Designing a nanobody against small ribosomal subunit protein bS6

How can a binder cover greasy side chains while also satisfying the charges scattered among them? That is the problem on this face of bS6 from Ignavibacteriota, where a helix and neighbouring strands mix leucine and isoleucine with acidic and basic residues. All structures and outcomes here are computed predictions, and none has been checked by experiment.

Target sequence: MKNNHYESVVIINAALEDEHIDSNISRIEEFIKSHNGEIIDIDKWGRKRLAYPISKSKSGYYVIFRFISTRDLIAQLERTYRLDESIIRYLTIVLEPKALEFIAKQALQKKEEEAEKAEIAAQASEEQTTKSTKENTE

Starting nanobody: QVQLQESGGGLVEAGGSLRLSCLGSGLPISRYLMGWFRQAPGKEREFVASILGGSGDTNYADSVKGRFTISRDNAKNTVYLQMSSLKPEDTAVYYCAGVSFRRRPVWGQGTQVTVSS

This is the structural model for those sequences.
Amino acid sequence: MKNNHYESVVIINAALEDEHIDSNISRIEEFIKSHNGEIIDIDKWGRKRLAYPISKSKSGYYVIFRFISTRDLIAQLERTYRLDESIIRYLTIVLEPKALEFIAKQALQKKEEEAEKAEIAAQASEEQTTKSTKENTE
Amino acid sequence: QVQLQESGGGLVEAGGSLRLSCLGSGLPISRYLMGWFRQAPGKEREFVASILGGSGDTNYADSVKGRFTISRDNAKNTVYLQMSSLKPEDTAVYYCAGVSFRRRPVWGQGTQVTVSS
Repeated sequence: MKNNHYESVVIINAALEDEHIDSNISRIEEFIKSHNGEIIDIDKWGRKRLAYPISKSKSGYYVIFRFISTRDLIAQLERTYRLDESIIRYLTIVLEPKALEFIAKQALQKKEEEAEKAEIAAQASEEQTTKSTKENTE
Repeated sequence: QVQLQESGGGLVEAGGSLRLSCLGSGLPISRYLMGWFRQAPGKEREFVASILGGSGDTNYADSVKGRFTISRDNAKNTVYLQMSSLKPEDTAVYYCAGVSFRRRPVWGQGTQVTVSS
């Protein structure tokens, strides 16, 4: 079986206590590992307001699992999602090689914007430090 | 301490071949979407080819299809770009890149490829 790169977005009932949410996250992680998946990272976005209610909930706890596994693991994983009442919604996607161009270009633009902001901030800080030094020497 | 280091660039005549290498340090390429970009003077960095470290699935820019082949050796933590039927318009600095979904890409320092007519 071919190993693919997956990202699984899971929305957990935000009304649950943090300990229960963390237990859910740990359970999903262990499922992936025990079925020969390799976790890349787990990105906890936390509680977010939903665009519109899902199952009477106006908020959800967003967590993103990124991992390498076979397609067979995905079928089993998503079955466990469907059986779990605390999971409001989920979406699992596969990373395609076509994505590199978009991701890299987007990151280059963001890096350029951050560099401009940092240069402006450094210039402002340098001007402020120079003024303070002049005041102290007089 | 994640680094990518390219090698294999140089001067070659049109119609010739070169093989570029990209050695990863501190990142297992098997977990990454790896690829090559190139940048000619005064132009924006453009996509050349990509490979998923896990699956081995590839993608190519239209301008290099049939001439360039991307591959990887996960045991050596290295990505390759085999370039054939080189043209003067392939002249550029070639950059290796690696990304995992939403993380910022890691870039190499670049290696110069010059194709003389």

Numbering runs sequentially along each chain, without an antibody scheme. Mutations are always in the nanobody, and each design is compared with the parent sequence, the best one so far.

Q: Ser30 in CDR1 grazes target His5 and Ile68, and Ser100 in CDR3 has no steady partner. What do Ser30Arg and Ser100Gly do?

A: The pair is predicted to be tolerated, with no gain, so the parent sequence stays. Arg30 forms a salt bridge with target Glu38 and Gly100 remains unengaged. Binder Arg103 loses its bridge to target Asp41, which may cancel any benefit.

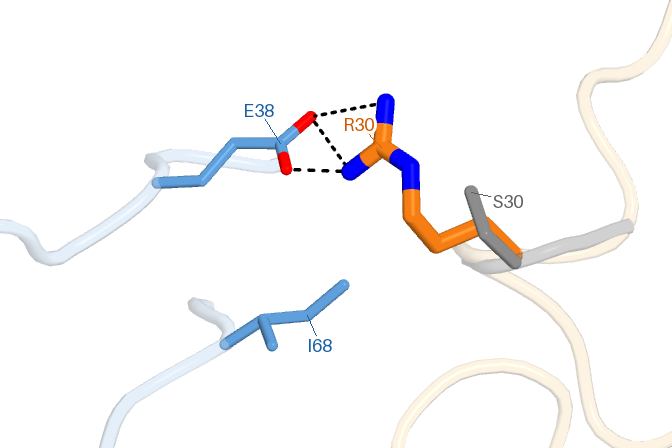
Ser30Arg near target Glu38 and Ile68, with the old side chain gray, the new one orange and target residues blue. Each close-up shows one of several predicted models, with close polar atoms joined by dashes; the text counts only contacts that most of the models share.

Q: Binder Arg31 forms a salt bridge with target Glu38. What if Arg31Trp accompanies Ser30Arg at its lightly engaged neighbour?

A: This design outperforms in silico and becomes the parent sequence. Arg30 takes over the bridge, and its backbone hydrogen-bonds to target His5. Trp31 hydrogen-bonds to target Glu38 and lies against Ile40. The pair may work by keeping the charge pairing while adding nonpolar contact.

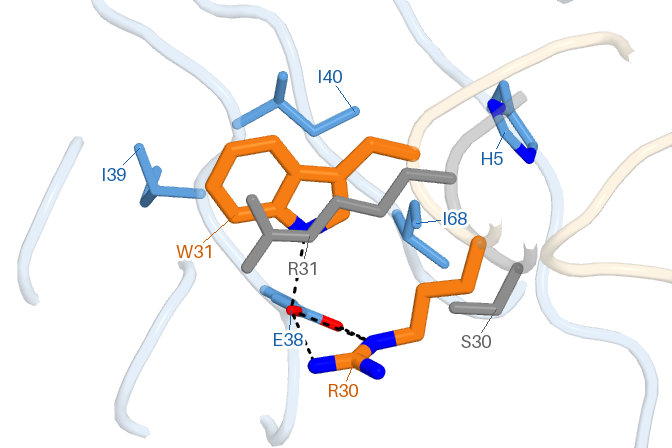
Arg31Trp and Ser30Arg beside target His5, Glu38 and Ile40.

Q: Arg30 now holds target Glu38 and His5, while Gly35 in CDR1 just brushes target Leu100. How do Arg30Ser and Gly35Asp fare?

A: They are predicted to be severely damaging and are discarded. No reliable pose emerges. Serine was workable in the starting design, so a charge forced beside the target's leucine is the likelier cause, though neither mutation is isolated.

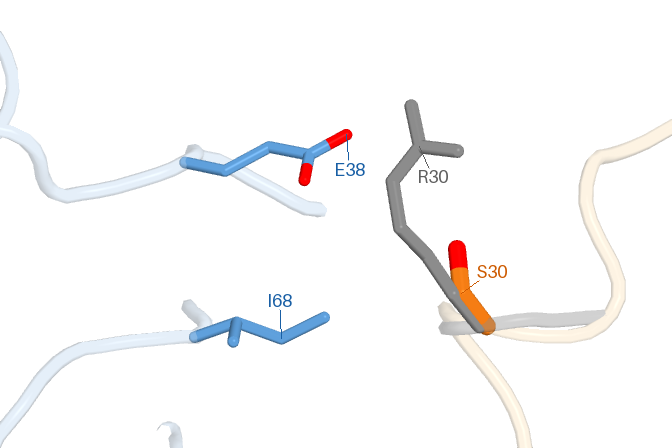
Arg30Ser near target Glu38 and Ile68, laid onto the earlier design's pose.

Q: In CDR2, Leu52 rests on target His5, Leu95, Glu96 and Pro97, and Asp57 pairs with target Lys2 and touches Pro97. What follows from Leu52Gly with Asp57His?

A: Binding is predicted to weaken greatly, so the parent sequence stands. The complex cannot be modelled with confidence. Removing both a nonpolar anchor and a complementary charge plausibly leaves this loop little grip.

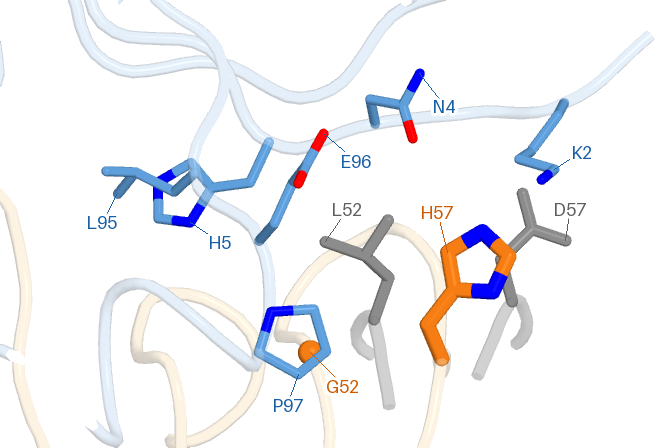
Leu52Gly and Asp57His among target Lys2, His5, Leu95, Glu96 and Pro97.

Q: Tyr32 in CDR1 only skims target His5. Does Tyr32His matter?

A: The mutation is predicted to be neutral and is not kept. His32 is equally peripheral, which probably explains the indifference, although binder Ser55 loses a backbone hydrogen bond to target Asn3.

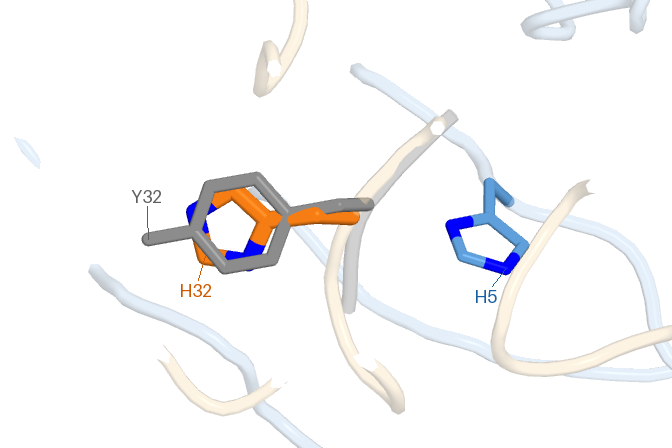
Tyr32His next to target His5.

Q: Trp31 meets target Glu38 and Ile40, and the backbone of Gly54 in CDR2 hydrogen-bonds to target His5. What about Trp31Leu with Gly54Ala?

A: Together they are predicted to be tolerated, leaving the parent sequence in place. Leu31 lies against target Glu38, Ile40 and Ile68 and bonds to His5 through its backbone, while Ala54 touches Ile68. These contacts may offset the lost hydrogen bonds.

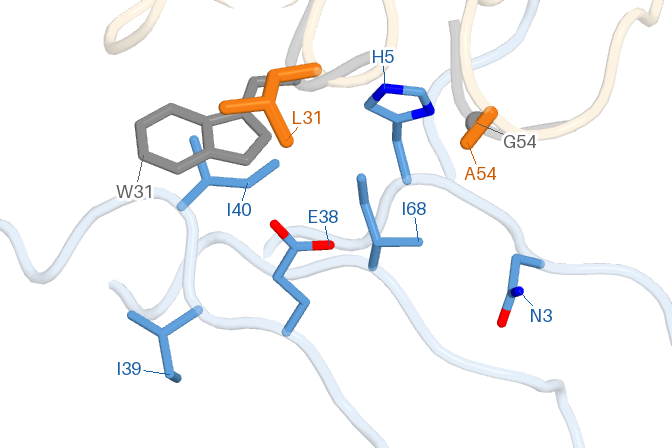
Trp31Leu and Gly54Ala near target His5, Glu38, Ile40 and Ile68.

Q: Phe101 in CDR3 nestles among target His5, Tyr6, Glu7, Ile93, Val94 and Leu95. What does the added hydroxyl of Phe101Tyr do?

A: It is predicted to weaken binding sharply and is dropped. Tyr101 touches only target Arg66, and binder Arg103 loses its bridge to target Asp41. The pocket apparently lacks room or a partner for the polar tip, displacing the whole ring.

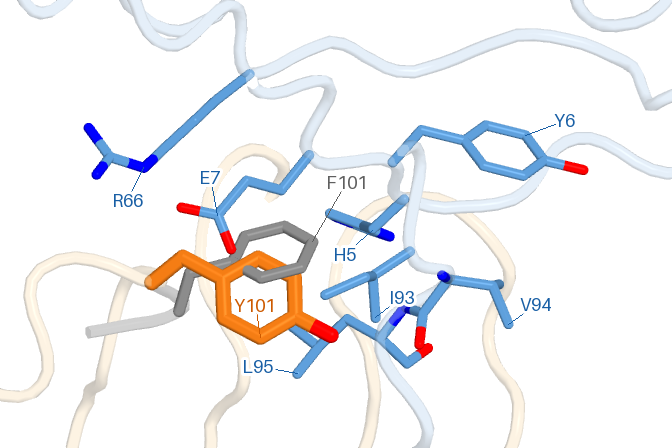
Phe101Tyr with target His5, Tyr6, Glu7, Arg66, Ile93, Val94 and Leu95.

Q: Arg30 bridges to target Glu38, and Ser50 in CDR2 hydrogen-bonds to the backbone of target Pro97 and touches Leu100. How do Arg30Thr and Ser50Ala compare?

A: The design underperforms in silico and is set aside. Thr30 only grazes target His5 and Ile68, while Ala50 keeps Leu100 but has no hydroxyl to donate. Either lost polar interaction could be responsible.

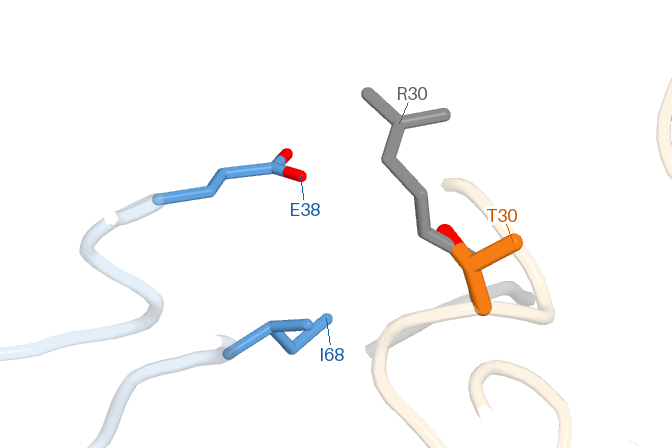
Arg30Thr near target Glu38 and Ile68.

Q: Leu52 covers the patch around target Leu95 and Pro97, and Val99 in CDR3 meets target Leu100 and Ile103. What comes of Leu52Gly with Val99Thr?

A: Heavy damage is predicted, and neither mutation is kept. Gly52 scarcely reaches target Pro97, Thr99 retains only Leu100, and binder Gly54 loses its bond to target His5. Both designs containing Gly52 fare badly, which suggests that the leucine matters, although each carries another mutation.

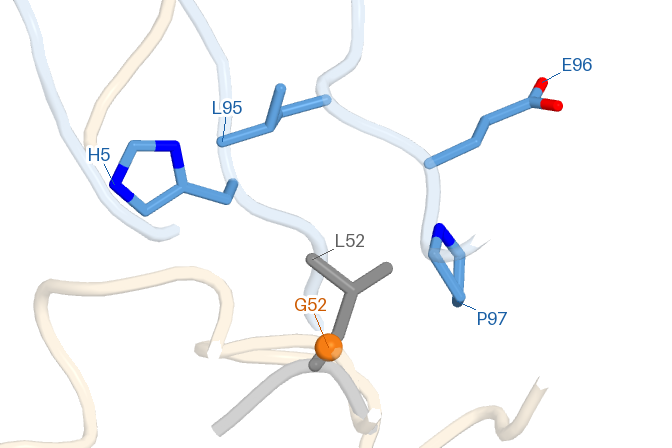
Leu52Gly facing target His5, Leu95, Glu96 and Pro97.

Q: Ser100 in CDR3 sits at the fringe of target Ile40. What is the effect of Ser100Lys?

A: It is predicted to strengthen binding and joins the parent sequence. Lys100 lies along target Ile40 and forms a salt bridge with Asp41, while binder Arg103 gains one with target Asp43. A long, positively tipped side chain seems to suit this acidic edge.

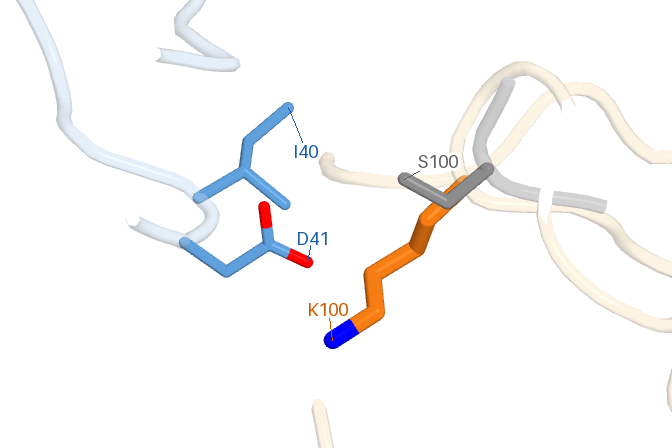
Ser100Lys beside target Ile40 and Asp41.

Q: Lys100 engages target Ile40 and Asp41, and Pro105 in CDR3 touches target Ala107. What happens with Lys100Arg and Pro105Val?

A: The combination is predicted to be advantageous and becomes the parent sequence. Val105 meets target Ile103, and binder Arg102 now reaches target Glu7 and Trp45, albeit near the like charge of Arg66. Arg100 barely contacts its partners, and binder Arg103 loses target Asp43. The gain may therefore reflect a rearranged loop, and neither mutation can be credited alone.

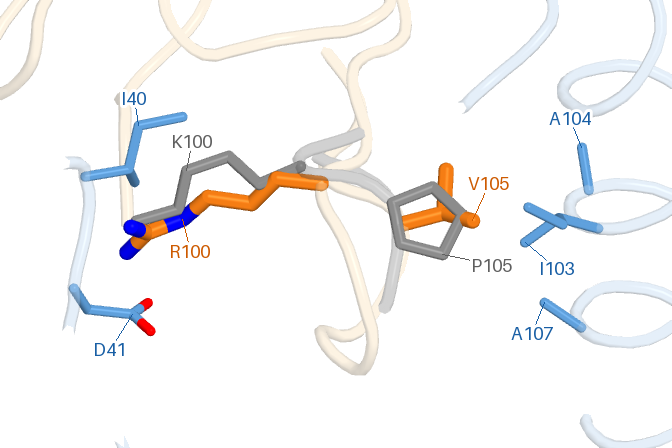
Pro105Val and Lys100Arg near target Ile40, Asp41, Ile103 and Ala107.

Q: Trp31 hydrogen-bonds to target Glu38 and covers Ile40. How does Trp31Tyr fare?

A: Tyrosine underperforms in silico, so tryptophan stays. Tyr31 keeps both interactions and adds target Ile68, so its own contacts do not explain the decline.

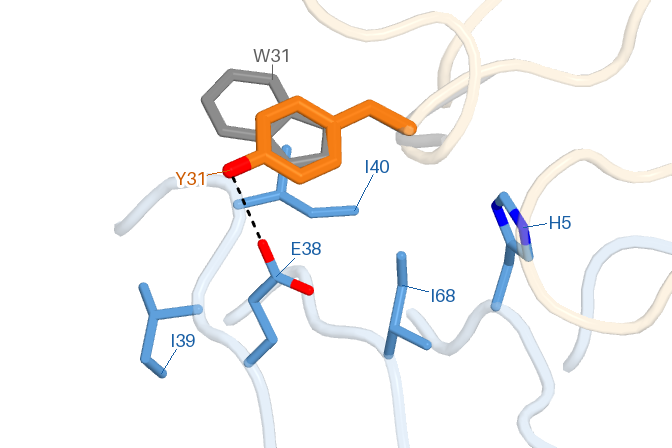
Trp31Tyr near target Glu38, Ile40 and Ile68.

Q: Gly35 sits at the edge of target Leu100, and Asp57 contacts target Lys2 and Pro97. What do Gly35Ile and Asp57Ser do?

A: They are predicted to weaken binding drastically and are left out. Ser57 has no steady partner, and Ile35 brushes target Glu101 and Ala104. Binder Leu33 loses target Leu95 and Ala99, and binder Phe37 loses target Leu100. Added bulk may push the helix out of place, compounding the lost salt bridge.

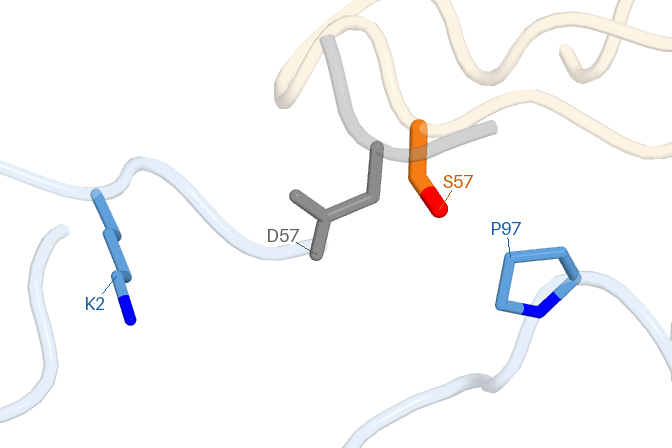
Asp57Ser near target Lys2 and Pro97.

Q: In CDR2, Ser55 touches target Lys2 and shares a backbone hydrogen bond with Asn3, while Asn59 rests on target Pro97 and Lys98. What about Ser55Ile with Asn59Pro?

A: Weaker binding is predicted, and the parent sequence is retained. Pro59 keeps its partners, but Ile55 only skims target Lys2, and the backbone bonds to target Asn3 and His5 disappear. The loop probably shifts.

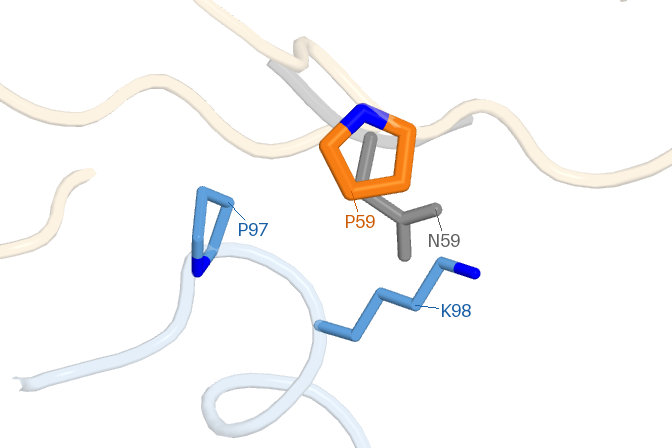
Asn59Pro beside target Pro97 and Lys98.

Q: Arg30 pairs with target Glu38, and Phe101 fills its pocket beside target Arg66. What results from Arg30Asn and Phe101Glu?

A: The pair is predicted to be damaging and is not adopted. Asn30 hydrogen-bonds to target Glu38 and His5. Glu101 bridges to target Arg66 but leaves the pocket and approaches the like charges of Asp41 and Asp43. As with tyrosine, a polar group here seems a poor exchange for the buried ring.

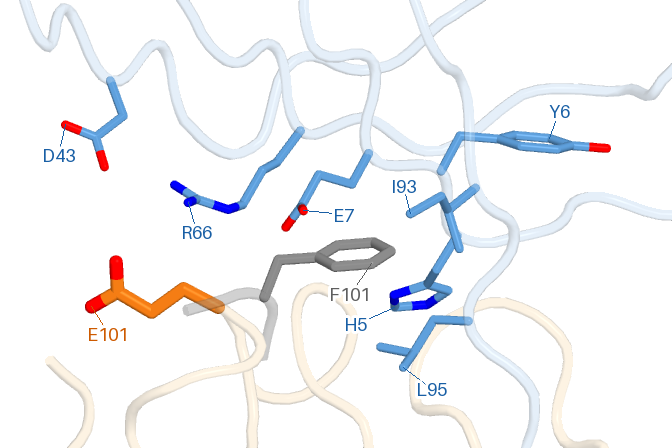
Phe101Glu with target His5, Glu7, Asp43, Arg66, Ile93 and Leu95.

The best design carries Ser30Arg, Arg31Trp, Ser100Arg and Pro105Val. It far outperforms the start in silico, with a confidently modelled interface.

Final nanobody: QVQLQESGGGLVEAGGSLRLSCLGSGLPIRWYLMGWFRQAPGKEREFVASILGGSGDTNYADSVKGRFTISRDNAKNTVYLQMSSLKPEDTAVYYCAGVRFRRRVVWGQGTQVTVSS

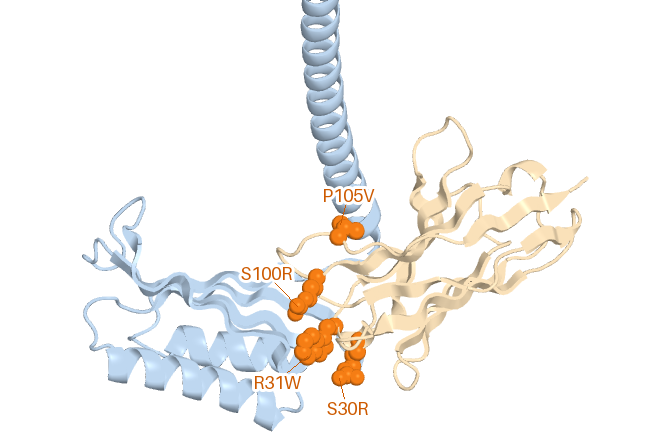
The final complex, with the target pale blue, the binder pale orange and side chains that differ from the start as orange spheres.

The predictions favor a nonpolar centre: binder Phe101 in the pocket by target Ile93 and Leu95, Leu33 and Leu52 around target Pro97, and Phe37, Val99 and Val105 along the helix. At the rim they favor complementary charges, with binder Arg30 facing target Glu38, Asp57 facing Lys2, Arg102 facing Glu7, and a long basic residue at binder position 100 near target Asp41. Tryptophan, or possibly leucine, suits binder position 31. They disfavor polar groups at binder position 101 and tyrosine at 31. Less certainly, since these mutations come in pairs, they argue against enlarging Gly35, stripping Leu52 or Asp57, and disturbing the backbone hydrogen bonds of CDR2.